Designing an antibody Fv against a Branchiibius polyketide cyclase

The target is a polyketide cyclase from Branchiibius, possibly a single domain of the full protein.

Target sequence: MRRQVAVRGDAPLEVAWHRYVDLDAWPDWSPQIRGVLCDQRTLAPGLRGTVQGLLGVGVPFEVLSVDTAARQWVWRASLLGSAVEMTHLLRTDGDQTVATLIAEGPAIVVLPYLPLATVALGRLTRA

Starting antibody Fv: VH: EVQLQQSGAELVRPGASVKLSCTTSGFTATISSLHWVKQRPEQGLEWIGRLFILSGNIKYDPKFQGKATITVDTSSNTAYLHLSSLTSEDTAVYYCDGETVQDVMYYWGPGTSVTVSS VL: DIVMTQSPSSLTVTTGEKVTMTCKSSQSLSDSFTGINYLTWYQQKPGQSPKLLIYWGSKRYSGVPDRFTGSGSGTDFTLSISGVQAEDLAVYYCQNHLNYKRTFGAGTKLELK

Co-folded model of the target and the binder:
């Protein structure tokens, strides 16, 4: 299953991009994330680790690509033994930033994730 | 290739302050965050803190709060380590160590030697 | 804070010998969800900055000779050098990467007879 959400906000594009790049900032804009275990704090291709979620649940991940010029990055996460591939894109539209997420994986994982991602992207793009 | 440049050696008196710099070399630098690390002669490595360059987000080891202040000048892509009220315990080599969005790699600078002598 | 304890503090060997040094952490550095160990080994030659040898507890960084082997998990980690060479004269540090704060061991100094 492949689904897409897009959220508009007033944060400058560079601010939203830095919120993606700084893994220590993820808990500040993504309310279901308590922290990230990984060996560096900067988003990069090949980075592997665990997103620490609710109730001590760990979500293993791998970053597949980071394209700073395109303001796009791709990662894969494993939830309940199922892989979900996520593509993040930022673009400007007038005075606003549009954050797009494309999620691909089993429907049982993708469909419940979309509302949570929409909330997180709202906070990512907030001024 | 990513390379970090650090400012030259400092010889300073007790009680003075010093400002050390760390800059990415060349136009192609993509360093997004920097760590500062202290190494006293014949001793191990101590983490001082970390800066995300473009956001200005900083974290310190509590033992260096009040001694060290990390700042950044985004117009020049230069990070600074300010050391205040210098004593002989501050005599060390100070490294910057960078992380990039291009790879999972640690890019160590050459270090800046600080000597505090009366 | 995570305390990193290295032993021995120094080793004196001849070329061709196998050496082993250890690093012990006050907390587990193992990620039960991925099996990753957030432990890095550095080599620092005299007058040089530290250089990455081993990450994730056991994976050699690109260009690191096969004679360097990292192993261990949990709180106990080992760096081994099979067939020490003159160019391996250095101090070896372990470092935890469990979160944003880095802590280092005191180092193991490798000297040649």
């Amino acid at each position: 299953m492949r689904r897409q959400v897009a959220v508009r906000g007033d944060a400058p594009l560079e601010v939203a991009w830095h919120r993606y790049v700084d893994l220590d900032a993820w808990p500040d804009w993504s309310p279901q994330i308590r922290g990230v275990l990984c060996d560096q704090r900067t988003l990069a291709p090949g980075l592997r680790g665990t997103v620490q979620g609710l109730l001590g649940v760990g979500v293993p991940f791998e970053v597949l690509s980071v394209d700073t010029a395109a303001r796009q990055w791709v990662w894969r996460a494993s939830l309940l033994g199922s892989a979900v591939e996520m593509t993040h894109l930022l673009r400007t539209d007038g005075d606003q930033t549009v954050a797009t997420l494309i999620a691909e994986g089993p429907a049982i994982v993708v469909l419940p994730y979309l509302p949570l991602a929409t909330v997180a992207l709202g906070r990512l793009t907030r001024a | 290739e990513v390379q970090l440049q650090q400012s030259g050696a400092e010889l300073v008196r007790p009680g003075a302050s010093v400002k050390l710099s760390c800059t990415t070399s060349g136009f192609t630098a993509t360093i997004s965050s920097l760590h500062w690390v202290k190494q006293r002669p014949e001793q191990g490595l101590e983490w001082i803190g970390r800066l995300f360059i473009l956001s200005g987000n900083i974290k310190y080891d509590p033992k260096f709060q009040g001694k060290a202040t990390i700042t950044v000048d985004t117009s020049s892509n230069t990070a600074y380590l300010h050391l205040s009220s210098l004593t002989s315990e501050d005599t060390a080599v100070y490294y910057c160590d960078g992380e990039t969005v291009q790879d999972v790699m640690y890019y160590w600078g050459p270090g800046t030697s600080v000597t505090v002598s009366s | 804070d995570i305390v990193m304890t290295q032993s021995p503090s120094s080793l004196t060997v001849t070329t061709g010998e196998k050496v082993t040094m250890t690093c012990k952490s006050s907390q587990s550095l193992s990620d039960s969800f991925t099996g990753i160990n957030y432990l890095t080994w550095y080599q620092q030659k005299p007058g040089q900055s530290p250089k990455l040898l081993i990450y994730w507890g056991s994976k050699r960084y690109s260009g690191v000779p096969d004679r360097f082997t990292g192993s261990g998990s949990g709180t106990d980690f080992t760096l081994s050098i099979s067939g020490v060479q003159a160019e391996d004269l250095a101090v070896y540090y372990c470092q935890n990467h469990l979160n944003y704060k880095r802590t280092f061991g005191a180092g193991t100094k490798l000297e040649l007879k």

Binder residues carry the prefix H: or L: for the heavy or light chain, numbered sequentially along each; target residues have no prefix. The site centres on the stretch from Leu37 to Thr42, mostly loop. On one side lies a largely helical, acidic patch running from His18 to Asp28; on the other are strands bearing Arg48, Thr50 and Pro60.

All structures and binding outcomes here are computed from models of the complex, and none is measured. Each step is compared with the baseline, the best design up to that point.

We begin with H:Arg50Tyr, and predicted binding worsens sharply. In the baseline, this CDR-H2 arginine forms salt bridges with Asp22 and Asp24. The variant yields no reliable pose, so its contacts cannot be read. A neutral tyrosine cannot pair with those carboxylates by charge, which is the likely cost.

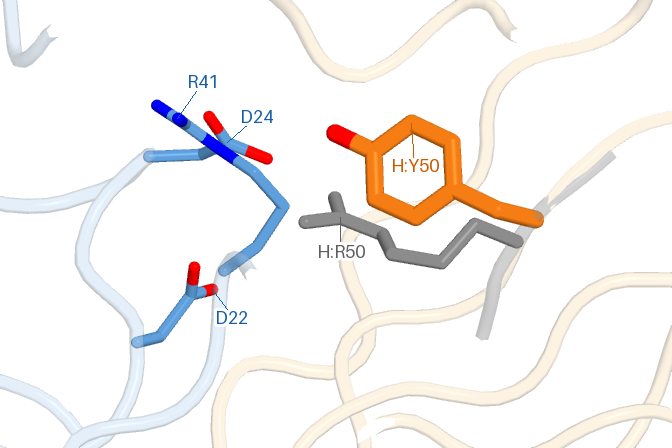
H:Arg50Tyr overlaid on the baseline pose near Asp22, Asp24 and Arg41, with the old side chain gray, the new one orange and target residues blue. In every panel, a dashed line is a polar contact in that particular model; the text goes by what most predictions agree on, which may be fewer bonds.

The binder bearing L:Asp31Phe is predicted to engage the target far less tightly than the baseline does. The CDR-L1 aspartate hydrogen bonds to Thr50; with phenylalanine, the complex cannot be modelled confidently. The ring has no polar group to replace that bond, and may also be too bulky.

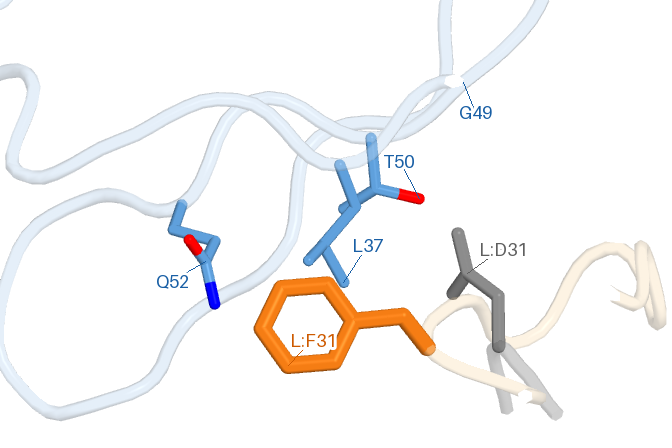
L:Asp31Phe overlaid on the baseline pose near Leu37, Gly49, Thr50 and Gln52.

Once H:Asn57Leu + L:Leu98Phe is introduced, the Fv is expected to be a much weaker binder. H:Asn57 in CDR-H2 hydrogen bonds to Asp22, and L:Leu98 in CDR-L3 rests against Leu37. No dependable pose emerges. Leucine may be unwelcome beside an acid, or phenylalanine may crowd Leu37; paired edits leave us unable to tell.

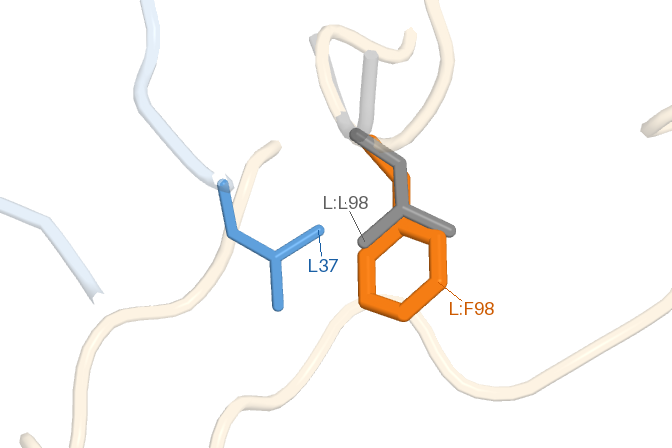
L:Leu98Phe overlaid on the baseline pose beside Leu37.

Next comes H:Ser33Pro + H:Asn57Gln, and computed binding falls steeply. The CDR-H1 serine hydrogen bonds to Thr42, which proline's side chain cannot do. Glutamine keeps the amide that meets Asp22 but holds it farther out. The variant's placement is uncertain, and neither edit can be blamed alone.

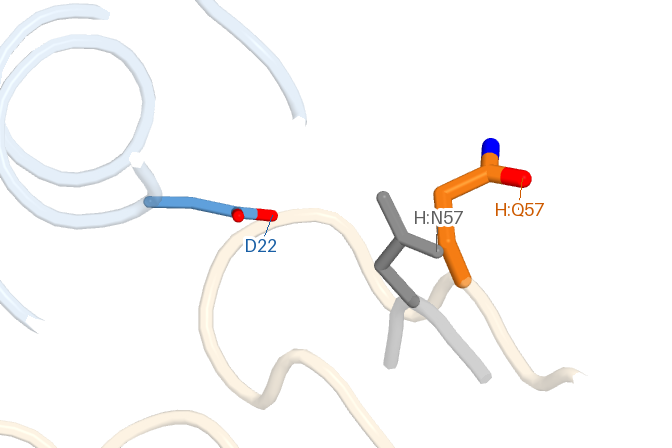
H:Asn57Gln overlaid on the baseline pose beside Asp22.

The Fv carrying L:Thr34Asp is predicted to hold the target much more loosely. This CDR-L1 threonine lies against Gly49 and Pro60, and the variant has no trustworthy pose. Plausibly, a carboxylate pays to shed its water here and finds no compensating charge on either residue.

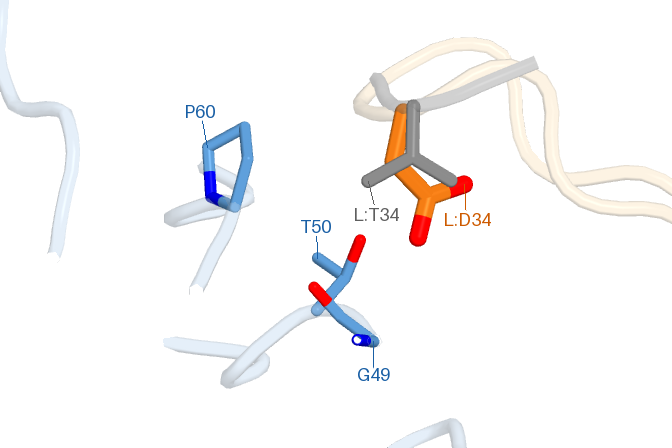
L:Thr34Asp overlaid on the baseline pose near Gly49, Thr50 and Pro60.

With L:Ile36Val + L:Tyr100Asn in place, the modelled binder becomes far weaker. L:Ile36 in CDR-L1 leans on Arg48, and L:Tyr100 in CDR-L3 on Arg41. Both replacements are smaller and may leave these long side chains less well covered, but the pose is unresolved and their effects cannot be separated.

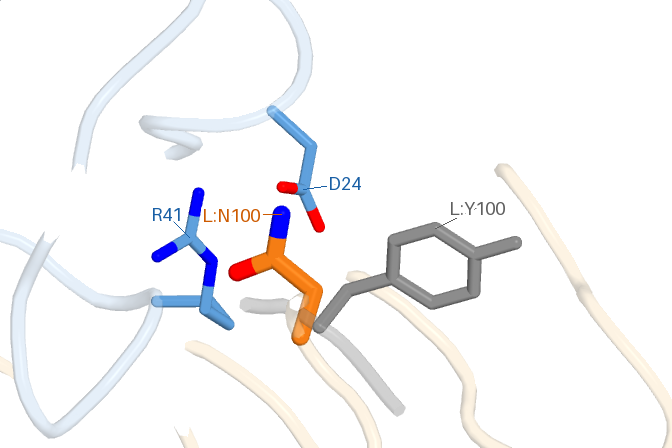
L:Tyr100Asn overlaid on the baseline pose near Asp24 and Arg41.

For H:Asn57Lys, predicted binding improves. The hydrogen bond to Asp22 gives way to a salt bridge with Asp28. Elsewhere, H:Phe52 gains packing against His18, and H:Glu99 against Thr42. Lysine's length and positive charge appear to suit this acidic patch, reaching a carboxylate that asparagine leaves unused. The edit joins the baseline.

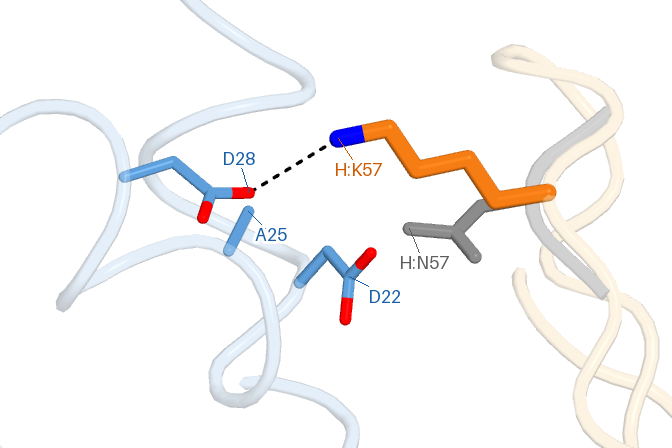
H:Asn57Lys with Asp22, Ala25 and Asp28.

The binder bearing H:Ser32Glu is expected to engage the target less tightly. The CDR-H1 serine only grazes Val21 and Thr42. Glutamate settles against Thr42, but H:Phe52 loses its contact with His18. The larger, charged side chain may disturb neighbouring packing while gaining no salt bridge. The baseline keeps serine.

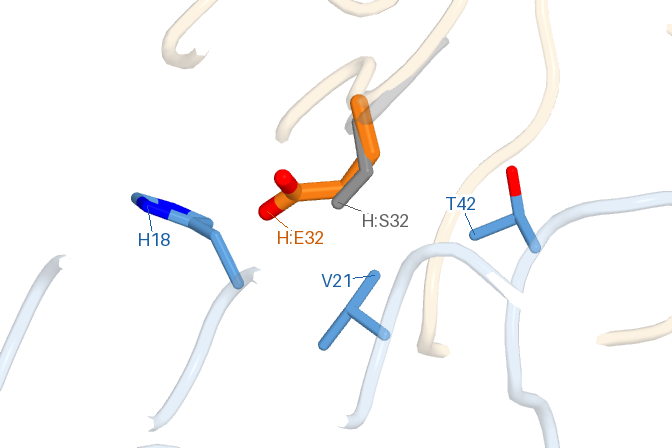
H:Ser32Glu with His18, Val21 and Thr42.

Once L:His97Arg is introduced, the Fv becomes a tighter binder in the prediction. The CDR-L3 histidine lies against Asp39 and hydrogen bonds to its backbone; arginine does the same and adds a salt bridge. The surrounding bonds rearrange: H:Tyr106 switches from the backbone of Asp39 to its side chain, L:Arg102 gains a bond to that backbone, and L:Trp56 loses its bond to the residue. The probable benefit is a full positive charge at the carboxylate, where histidine is mostly neutral. This edit is carried forward.

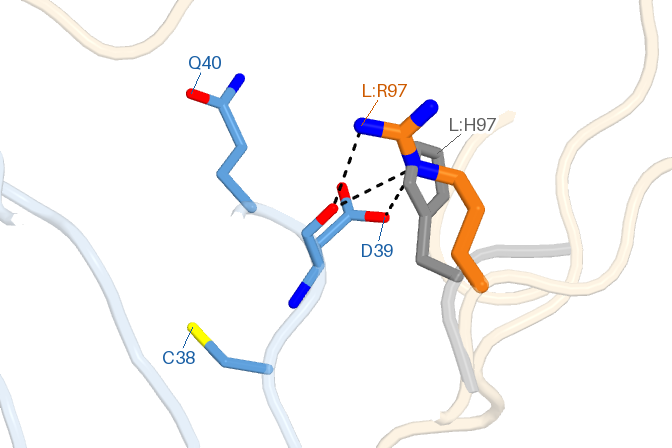
L:His97Arg with Cys38, Asp39 and Gln40.

Turning to H:Glu99Pro, computed binding worsens greatly. This CDR-H3 glutamate packs against Gln40 and Thr42, and hydrogen bonds to the backbone of Arg41 and Thr42 and to the Thr42 side chain. Proline makes no lasting contact. H:Arg50 also loses a bond to the Arg41 backbone, H:Lys59 leaves Asp24 and H:Val101 leaves Val21, although H:Ser55 now meets His18. The glutamate seems to anchor the target's loop, a job proline's ring cannot do.

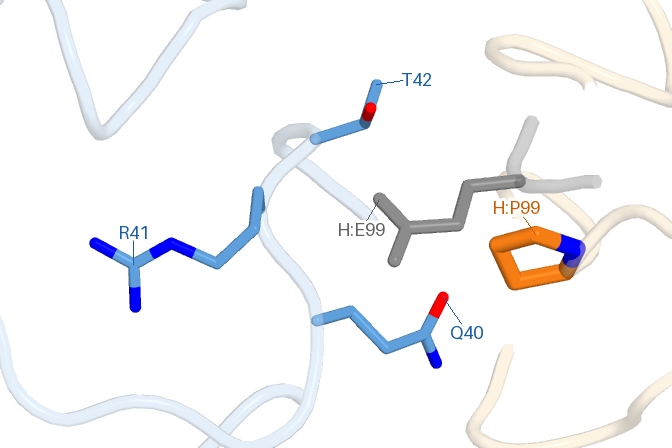
H:Glu99Pro with Gln40, Arg41 and Thr42.

The Fv carrying L:Asp31Ile is predicted to bind far less tightly. Isoleucine touches Leu37, but the hydrogen bond to Thr50 disappears, and L:Phe33 comes away from Thr50, Gly58 and Pro60. Together with the phenylalanine variant, this suggests that the aspartate positions CDR-L1 on the strands in a way these hydrophobic residues cannot.

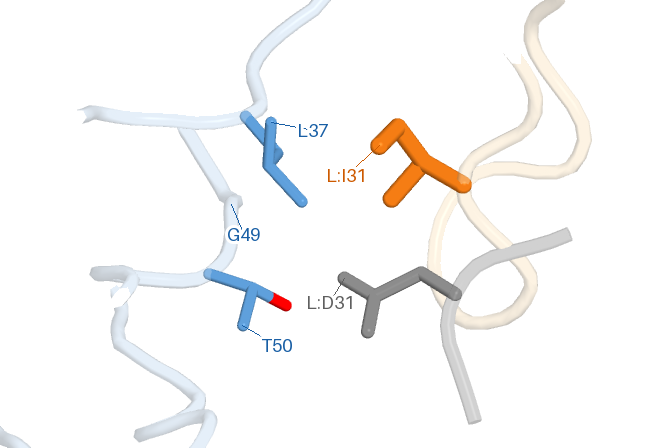
L:Asp31Ile with Leu37, Gly49 and Thr50.

Once H:Lys57Phe is made, the expected result is a much weaker binder. The lysine's salt bridge with Asp28 goes, and the ring merely brushes Val15, Arg19 and Asp22. The binder shifts: H:Lys59 takes over Asp28, H:Ser55 meets His18 and L:Tyr38 bonds to the Cys38 backbone, but H:Ser33 releases Thr42 and H:Arg50 releases Arg41. An uncharged ring apparently suits this acidic surface poorly.

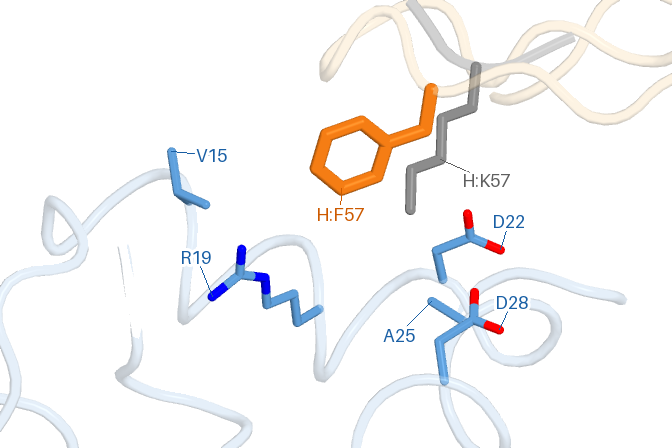
H:Lys57Phe with Val15, Arg19, Asp22, Ala25 and Asp28.

With H:Gln102Arg + L:Phe33Tyr, predicted binding improves. In CDR-H3, arginine only skims Pro45, as glutamine does. In CDR-L1, tyrosine preserves the ring's packing on Thr50, Gly58 and Pro60 and adds a hydrogen bond to the Gly58 backbone. H:Val104 trades packing on Gln40 for a hydrogen bond from its own backbone. The tyrosine hydroxyl offers the more visible explanation, but neither edit is tested alone. Both enter the baseline.

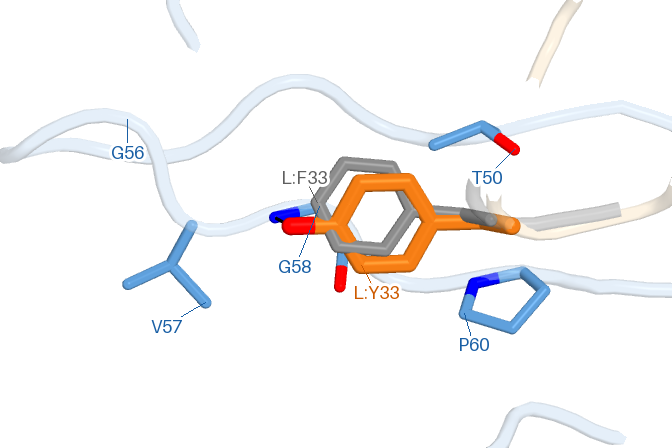
L:Phe33Tyr with Thr50, Gly56, Val57, Gly58 and Pro60.

The binder bearing H:Glu99Pro + H:Thr100Pro is modelled as engaging the target far less tightly, and no credible pose is found. The glutamate's bonds to Arg41 and Thr42 are no longer possible, while the replaced threonine has only slight contact with Thr42, Leu43 and Ala44. Adjacent prolines may distort CDR-H3, but H:Glu99Pro alone is already very damaging in the models.

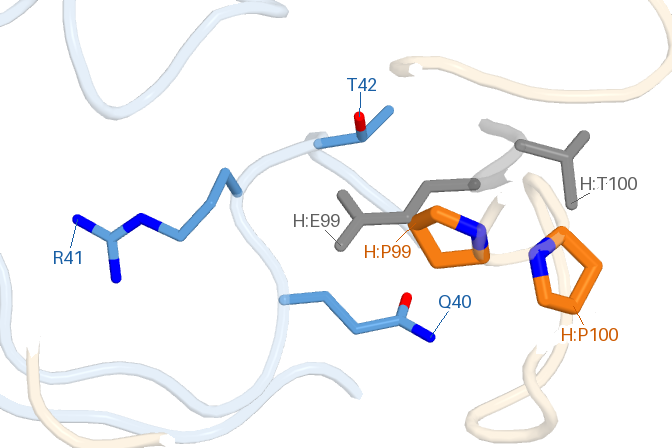
H:Glu99Pro + H:Thr100Pro overlaid on the baseline pose near Gln40, Arg41 and Thr42.

The best design overall carries H:Asn57Lys + H:Gln102Arg + L:Phe33Tyr + L:His97Arg. It is predicted to bind far better than the starting Fv, with a confidently modelled interface.

Final sequence: VH: EVQLQQSGAELVRPGASVKLSCTTSGFTATISSLHWVKQRPEQGLEWIGRLFILSGKIKYDPKFQGKATITVDTSSNTAYLHLSSLTSEDTAVYYCDGETVRDVMYYWGPGTSVTVSS VL: DIVMTQSPSSLTVTTGEKVTMTCKSSQSLSDSYTGINYLTWYQQKPGQSPKLLIYWGSKRYSGVPDRFTGSGSGTDFTLSISGVQAEDLAVYYCQNRLNYKRTFGAGTKLELK

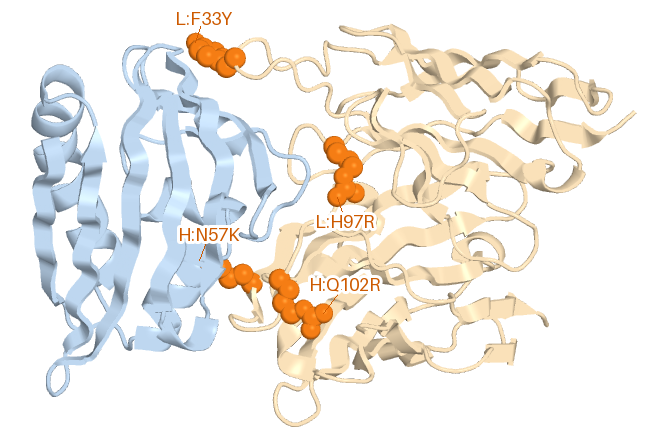
The whole final complex, with the target pale blue, the binder pale orange and side chains that differ from the start as orange spheres.

For this target, the predictions favor positive side chains facing its acids: H:Arg50 at Asp22 and Asp24, H:Lys57 at Asp28 and L:Arg97 at Asp39. They favor keeping the hydrogen bonding of H:Glu99 at Arg41 and Thr42, and of L:Asp31 at Thr50. On the strands, they favor an uncharged L:Thr34 and an aromatic L:33, with tyrosine supported as one of a pair of edits. Evidence for retaining H:Ser33, L:Ile36, L:Leu98 and L:Tyr100 is less direct, since each changes only alongside another position. The models advise against aromatic replacements at H:50 and H:57, hydrophobic residues at L:31, acids at H:32 and L:34, and proline at H:99.